# Designing a minibinder against an Agrobacterium DUF1904 protein

The target is a DUF1904 family protein from Agrobacterium.

Target sequence: MSSPSGRSPTLIRLSVSEPVSLQDRRFKEKQMPVIRVDWLSGRSQEQKKEVASVFTRELARIAKCGPDDVQIVFMDVERKNWSVGGVFAEDPTLEK

Starting binder sequence: SNKKSDKDLISITIQIPNPEDLKRLASALEDLVEEKAKKGEGPDFVSLLESLIEALKKRIASS

Structure prediction before any mutation:
């Protein structure tokens, strides 16, 4: 169970777990890997499938779980809804 | 400048039971990006993967 207290552009959501002194479960409650990716909209479904495939394979290997245990959520964010330093992603300097 | 900044606008939230596995994930994805770049994967996809890795590294550094 980890709840890092740092602040960053990376969003940390979902509180889980109730860590009482349960050392007899020395292997903390097994959690399925969950990734949420927020990114600018416009990526194709093929790109999403490729990223999901890569992340699923690597997380299943690293977390020693089945691929069906890996959950990945993509959140397409409209460019007009994402700003950095007060500059929105629709700014012409972000040419595509 | 004609460089795209889309890779800077990715935010990853990830739950992995072992924090050290975050570093292993980033390293494994770096290896995969290199393999895909060598195989001539399109530059847009490689750049996307690089942006994802960069976001993971920021997550690790802020933890």
């Amino acid at each position: 169970m980890s709840s890092p207290s740092g602040r960053s552009p990376t969003l940390i959501r979902l509180s889980v777990s109730e860590p009482v002194s349960l050392q007899d479960r020395r292997f903390k409650e097994k959690q399925m890997p969950v990734i949420r990716v927020d990114w600018l909209s416009g990526r194709s479904q093929e790109q999403k499938k490729e990223v999901a495939s890569v992340f699923t394979r690597e997380l299943a290997r690293i977390a020693k779980c089945g691929p069906d245990d890996v959950q990945i959520v993509f959140m397409d964010v409209e460019r007009k809804n994402w700003s950095v330093g007060g500059v929105f992603a629709e700014d012409p300097t972000l040419e595509k | 400048s004609n460089k795209k900044s889309d890779k800077d606008l990715i935010s990853i939230t990830i739950q992995i039971p072992n924090p050290e596995d975050l570093k292993r994930l980033a390293s494994a994805l770096e290896d995969l990006v290199e393999e895909k770049a060598k195989k001539g994967e399109g530059p847009d996809f490689v750049s996307l993967l690089e942006s994802l890795i960069e976001a993971l590294k920021k997550r690790i550094a802020s933890s």

All structures and effects described here come from a computational model: they are plausible predictions that no experiment has checked.

## 1. L25I

With L25I, in the binder's first helix, predicted affinity is essentially unchanged. Leucine lies against target E58, L59 and I62; isoleucine keeps L59 and I62 but leaves E58 as the binder shifts. Either hydrophobic shape seems acceptable, and the starting design remains the baseline.

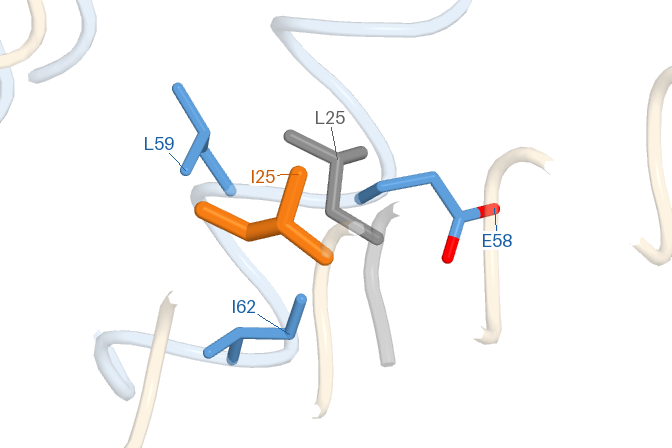
L25I beside target E58, L59 and I62, with the old side chain in gray, the new one in orange and target residues in blue. Here and below, any dashes link polar atoms that lie close in one sampled model; some don't hold up in repeat predictions, and the text doesn't count them.

## 2. L9Y

L9Y, in the loop before the binder's strand, increases predicted affinity greatly. Leucine touches target L40 and W82. In a shifted pose, tyrosine keeps both, reaches V84 and A89, and forms a backbone hydrogen bond with L40. The larger ring probably covers this hydrophobic patch more fully. This variant becomes the baseline.

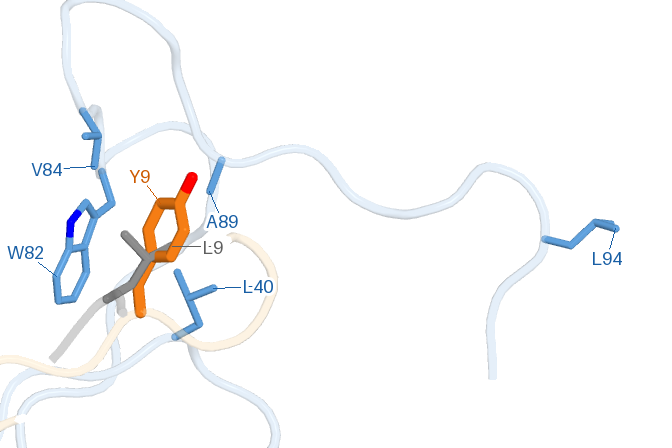
L9Y with target L40, W82, V84, A89 and L94.

## 3. F45M

Predicted affinity decreases with F45M, in the binder's second helix. Methionine meets the same target residues as phenylalanine, E50, V51 and V54, but binder L48 loses target R43, and binder L52 loses target W39 and V51. The rigid ring may help seat the whole helix. F45 stays.

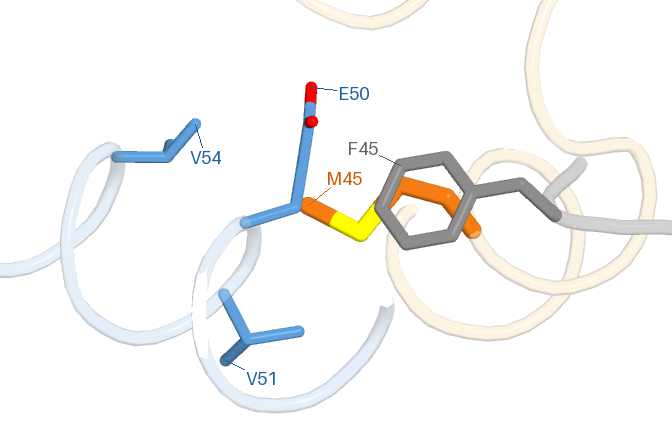
F45M with target E50, V51 and V54.

## 4. L49E

L49E, also in the second helix, brings a large decrease in predicted affinity. Leucine only grazes target F55, whereas glutamate puts a negative charge near target E50. Repulsion is a likely cause, and binder L52 also loses target W39. The baseline keeps L49.

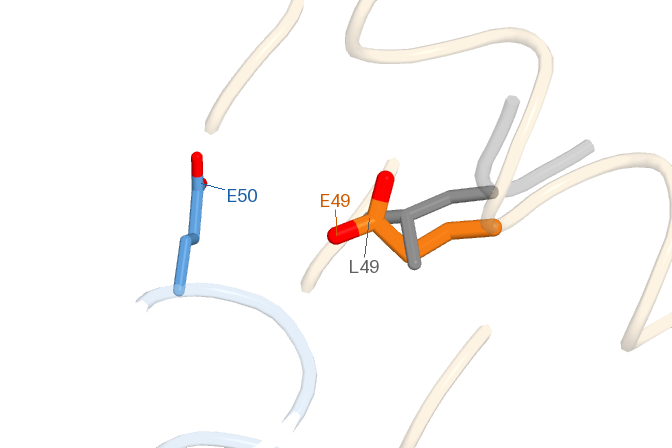
L49E near target E50, with the old binder superimposed on the new pose.

## 5. S11Q/L52M

S11Q in the binder's strand and L52M in its second helix together decrease predicted affinity sharply. The pose shifts, and glutamine retains serine's backbone bond to target D38 and contact with W82 while adding target R13 and S15. Methionine keeps target F55 but loses leucine's contacts with W39 and V51. That lost packing may matter, though the two effects cannot be separated. Neither substitution is kept.

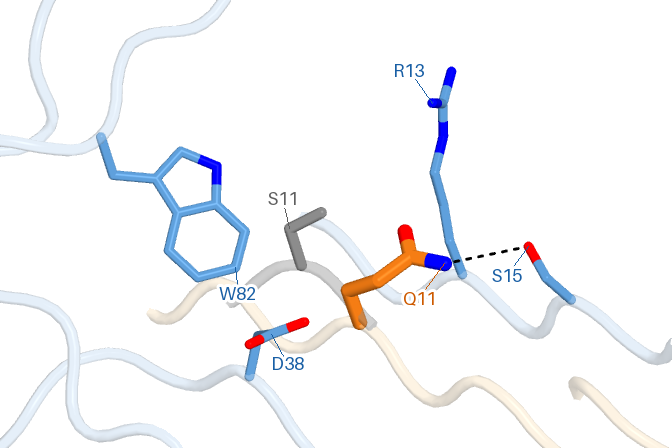
S11Q with target R13, S15, D38 and W82.

## 6. L25Y/F45R

For L25Y/F45R, one substitution in each binder helix, predicted affinity decreases steeply. The model cannot place this variant reliably, so its contacts are unknown. In the baseline, L25 touches target I62, and F45 covers target E50, V51 and V54. A charged arginine might suit those valines poorly, but either substitution could be responsible. The baseline stands.

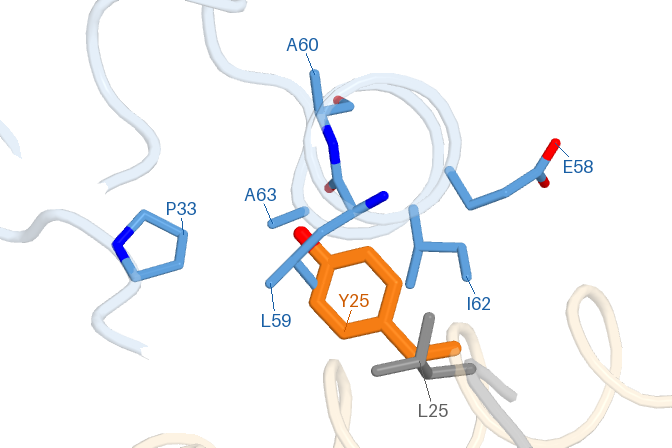
L25Y near target P33, E58, L59, A60, I62 and A63, with the variant superimposed on the earlier pose.

## 7. L48E

L48E, in the binder's second helix, causes a large decrease in predicted affinity, and the binder's position becomes uncertain. Leucine rests against target W39, R43 and V51. Although arginine is nearby, burying a carboxylate beside tryptophan and valine is probably costly. L48 is retained.

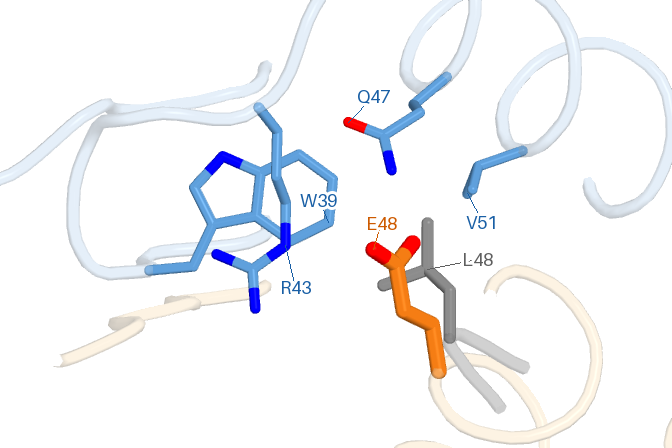
L48E near target W39, R43, Q47 and V51, with the variant superimposed on the earlier pose.

## 8. K7R

Predicted affinity decreases when K7R is made in the binder's N-terminal loop. Lysine just brushes target L40; arginine hydrogen-bonds to the target backbone at F88, A89 and D91, and its own backbone bonds to target R79. Binder L48 loses target V51, but the contacts do not clearly explain the result. The baseline keeps K7.

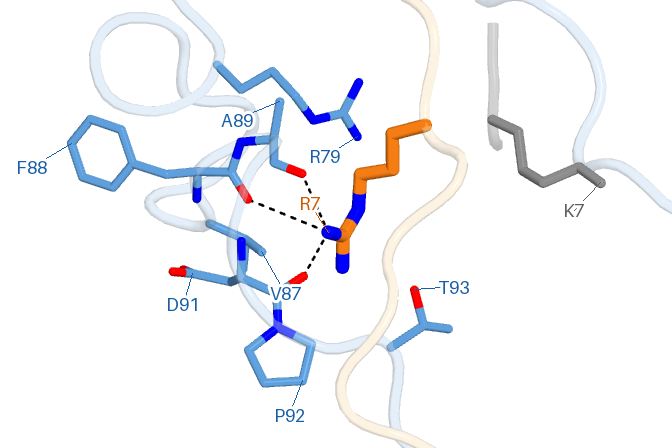
K7R with target R79, V87, F88, A89, D91, P92 and T93, with the old binder superimposed on the new pose.

## 9. I16F/F45I

I16F, just after the binder's strand, combined with F45I decreases predicted affinity. F16 presses against target P33, L59 and I62, where isoleucine made little contact, while I45 gives up target V54. The pose shifts, with binder L48 losing target R43 and V51 and binder L52 losing target W39. The resemblance to F45M suggests, without proving, that removing the ring at 45 is the cause. Both substitutions are dropped.

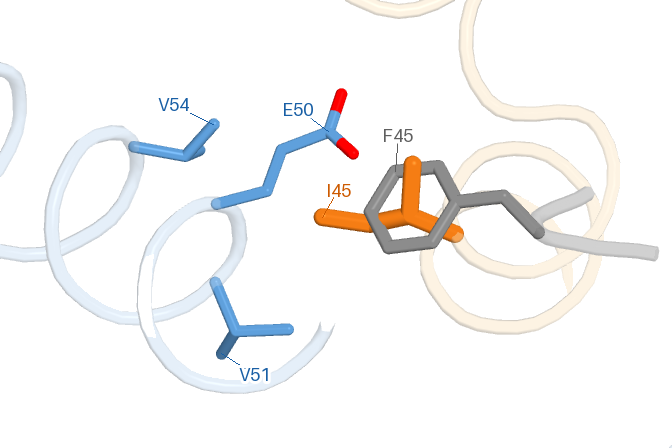
F45I with target E50, V51 and V54.

## 10. I10Q

With I10Q, in the binder's strand, predicted affinity decreases strongly and no dependable binding arrangement emerges. Isoleucine sits against target W39, and a polar amide is probably a poor partner for that aromatic surface. I10 remains.

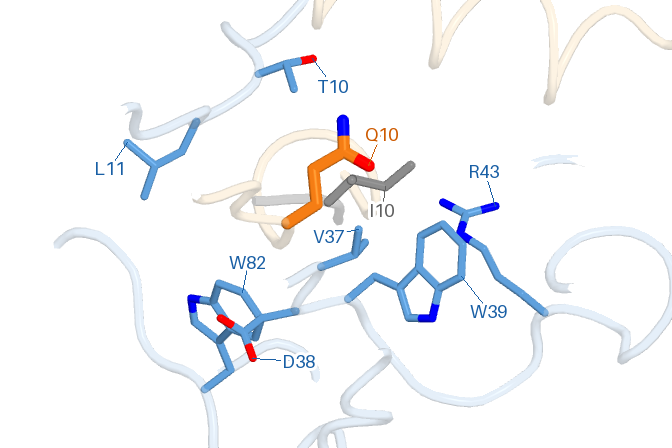
I10Q with target T10, L11, V37, D38, W39, R43 and W82.

## 11. L32E

L32E, in the binder's first helix, increases predicted affinity. Glutamate preserves leucine's contact with target V54 and adds a salt bridge to target R57, while binder A28 comes against target E58. The salt bridge appears to outweigh the new carboxylate's closeness to E58. This variant is the new baseline.

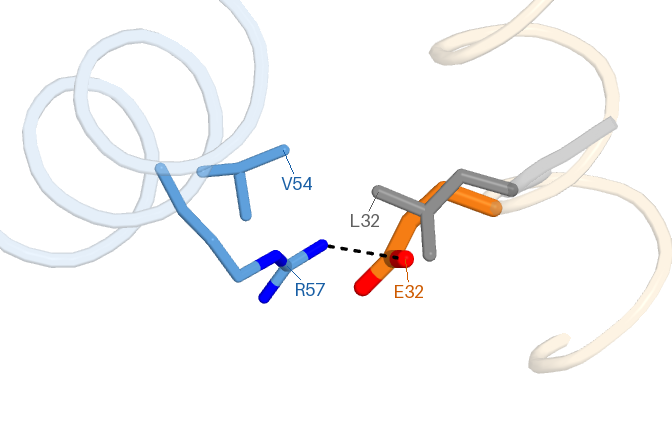
L32E with target V54 and R57.

## 12. I12V

Shortening a side chain on the binder's strand with I12V decreases predicted affinity. Both isoleucine and valine make only marginal contact with target I35, R36 and V37, so the contacts offer no explanation. The baseline keeps I12.

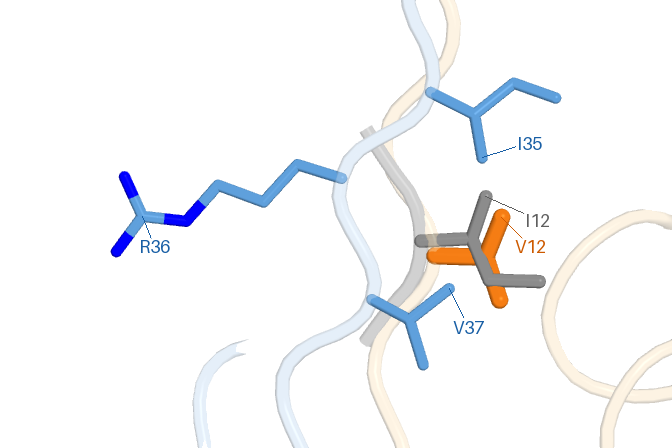
I12V with target I35, R36 and V37.

## 13. T13Y

T13Y, on the same strand, leaves predicted affinity about level. The backbone hydrogen bond to target R36 persists, and the ring adds contact with that arginine to no evident benefit. Backbone pairing seems to be this position's main role. The substitution is not adopted.

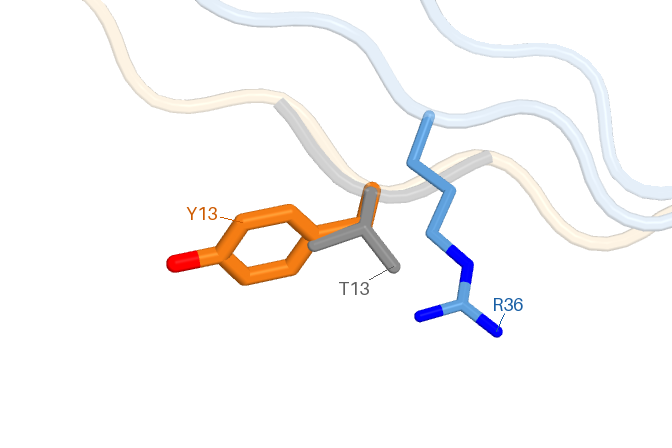
T13Y with target R36.

## 14. T13S/I14V

Predicted affinity increases with T13S/I14V, both in the binder's strand. Serine keeps threonine's backbone bond to target R36. Isoleucine lies against target I35, whereas valine only skims V34 and I35, and the pose shifts. Smaller side chains may let the strand settle better, but the contacts show no clear cause, and neither substitution can be credited alone. Both enter the baseline.

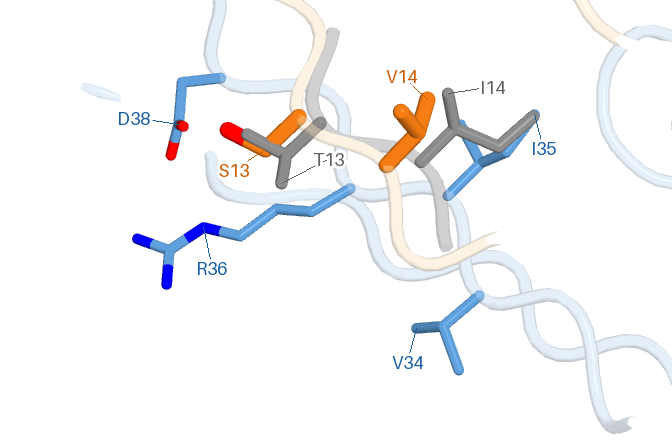
T13S/I14V with target V34, I35, R36 and D38.

## 15. I10M

I10M makes little difference to predicted affinity. In this baseline, binder I10 only lightly touches target W39 and its surroundings; methionine makes firmer contact with W39. Set beside I10Q, this suggests that hydrophobic character matters more here than exact shape. The baseline is unchanged.

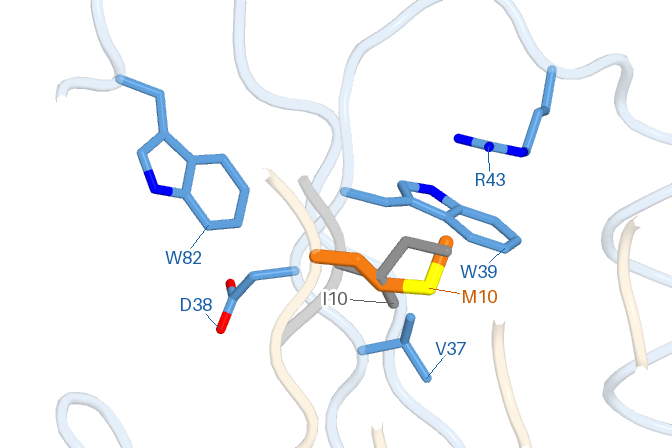
I10M with target V37, D38, W39, R43 and W82.

## 16. L25F

Under L25F, predicted affinity holds roughly steady. Binder L25 by now makes only glancing contacts, while phenylalanine lies against target F55, E58 and L59. As with L25I, the position seems tolerant of another hydrophobic side chain, but the added contact brings no clear gain. L25 stays.

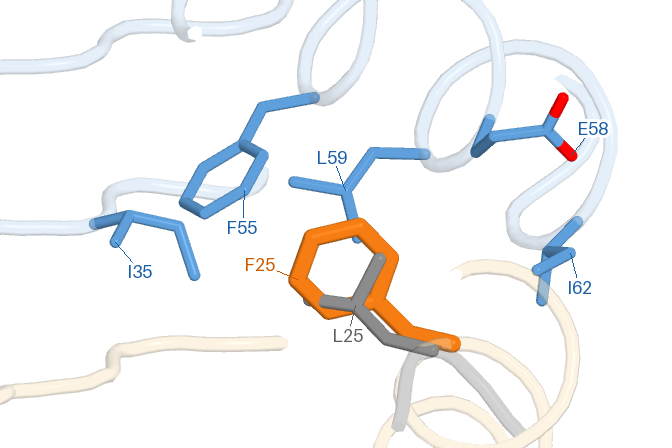
L25F with target I35, F55, E58, L59 and I62.

## 17. D6E

D6E, in the binder's N-terminal loop, has no appreciable effect on predicted affinity. Glutamate keeps aspartate's salt bridge with target R79 but loses its contact with target L40. Either acid appears to serve, and the baseline keeps D6.

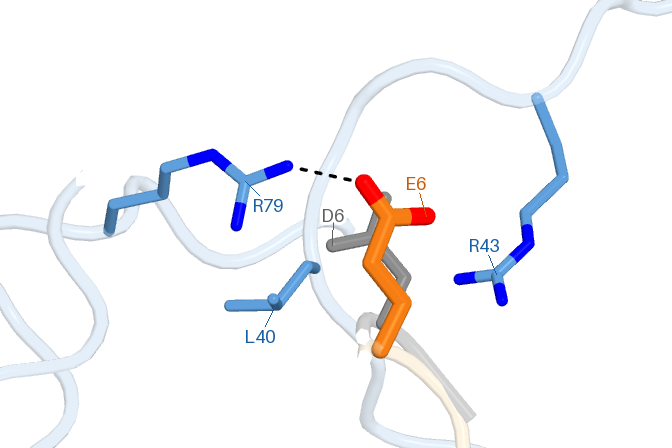
D6E with target L40, R43 and R79.

## The resulting design

The best design is variant 14, which carries L9Y/T13S/I14V/L32E. Its predicted affinity is far higher than that of the starting binder, and its interface is modelled with confidence.

Final binder sequence: SNKKSDKDYISISVQIPNPEDLKRLASALEDEVEEKAKKGEGPDFVSLLESLIEALKKRIASS

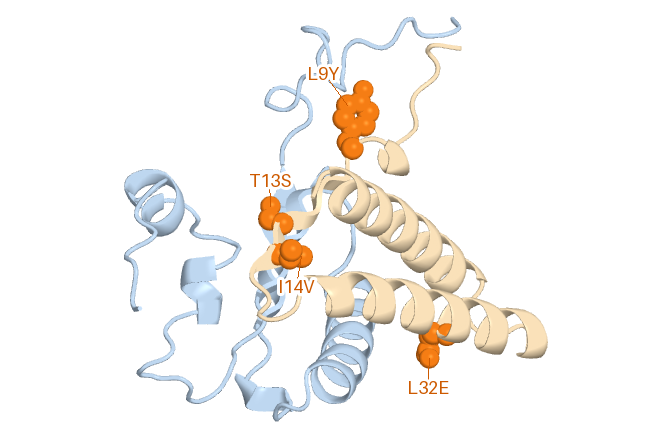
The final complex, with the target in pale blue, the binder in pale orange and side chains that differ from the start as orange spheres.

## What this target wants

The predictions favor a binder strand that pairs with the target's strand, with backbone hydrogen bonds from binder positions 9, 11, 13 and 15 to target L40, D38, R36 and V34. The largest gain comes from tyrosine at binder position 9, covering target L40, W82, V84 and A89. Along the strand, the model prefers a hydrophobic residue at 10, isoleucine over valine at 12, and the smaller S13/V14 pair.

The binder's helices supply hydrophobic cover: F45, L48 and L52 against target W39, V51, V54 and F55, with binder L29 also on F55. Binder position 25 accepts leucine, isoleucine or phenylalanine. Acidic side chains fit where they can reach a target arginine, as binder E32 does with R57 and binder D6 with R79.

The predictions argue against glutamine at binder position 10, glutamate at 48 or 49, and replacing F45, since every variant lacking that ring fares worse. Extra contacts alone are a poor guide: K7R, T13Y and L25F all add some without increasing predicted affinity.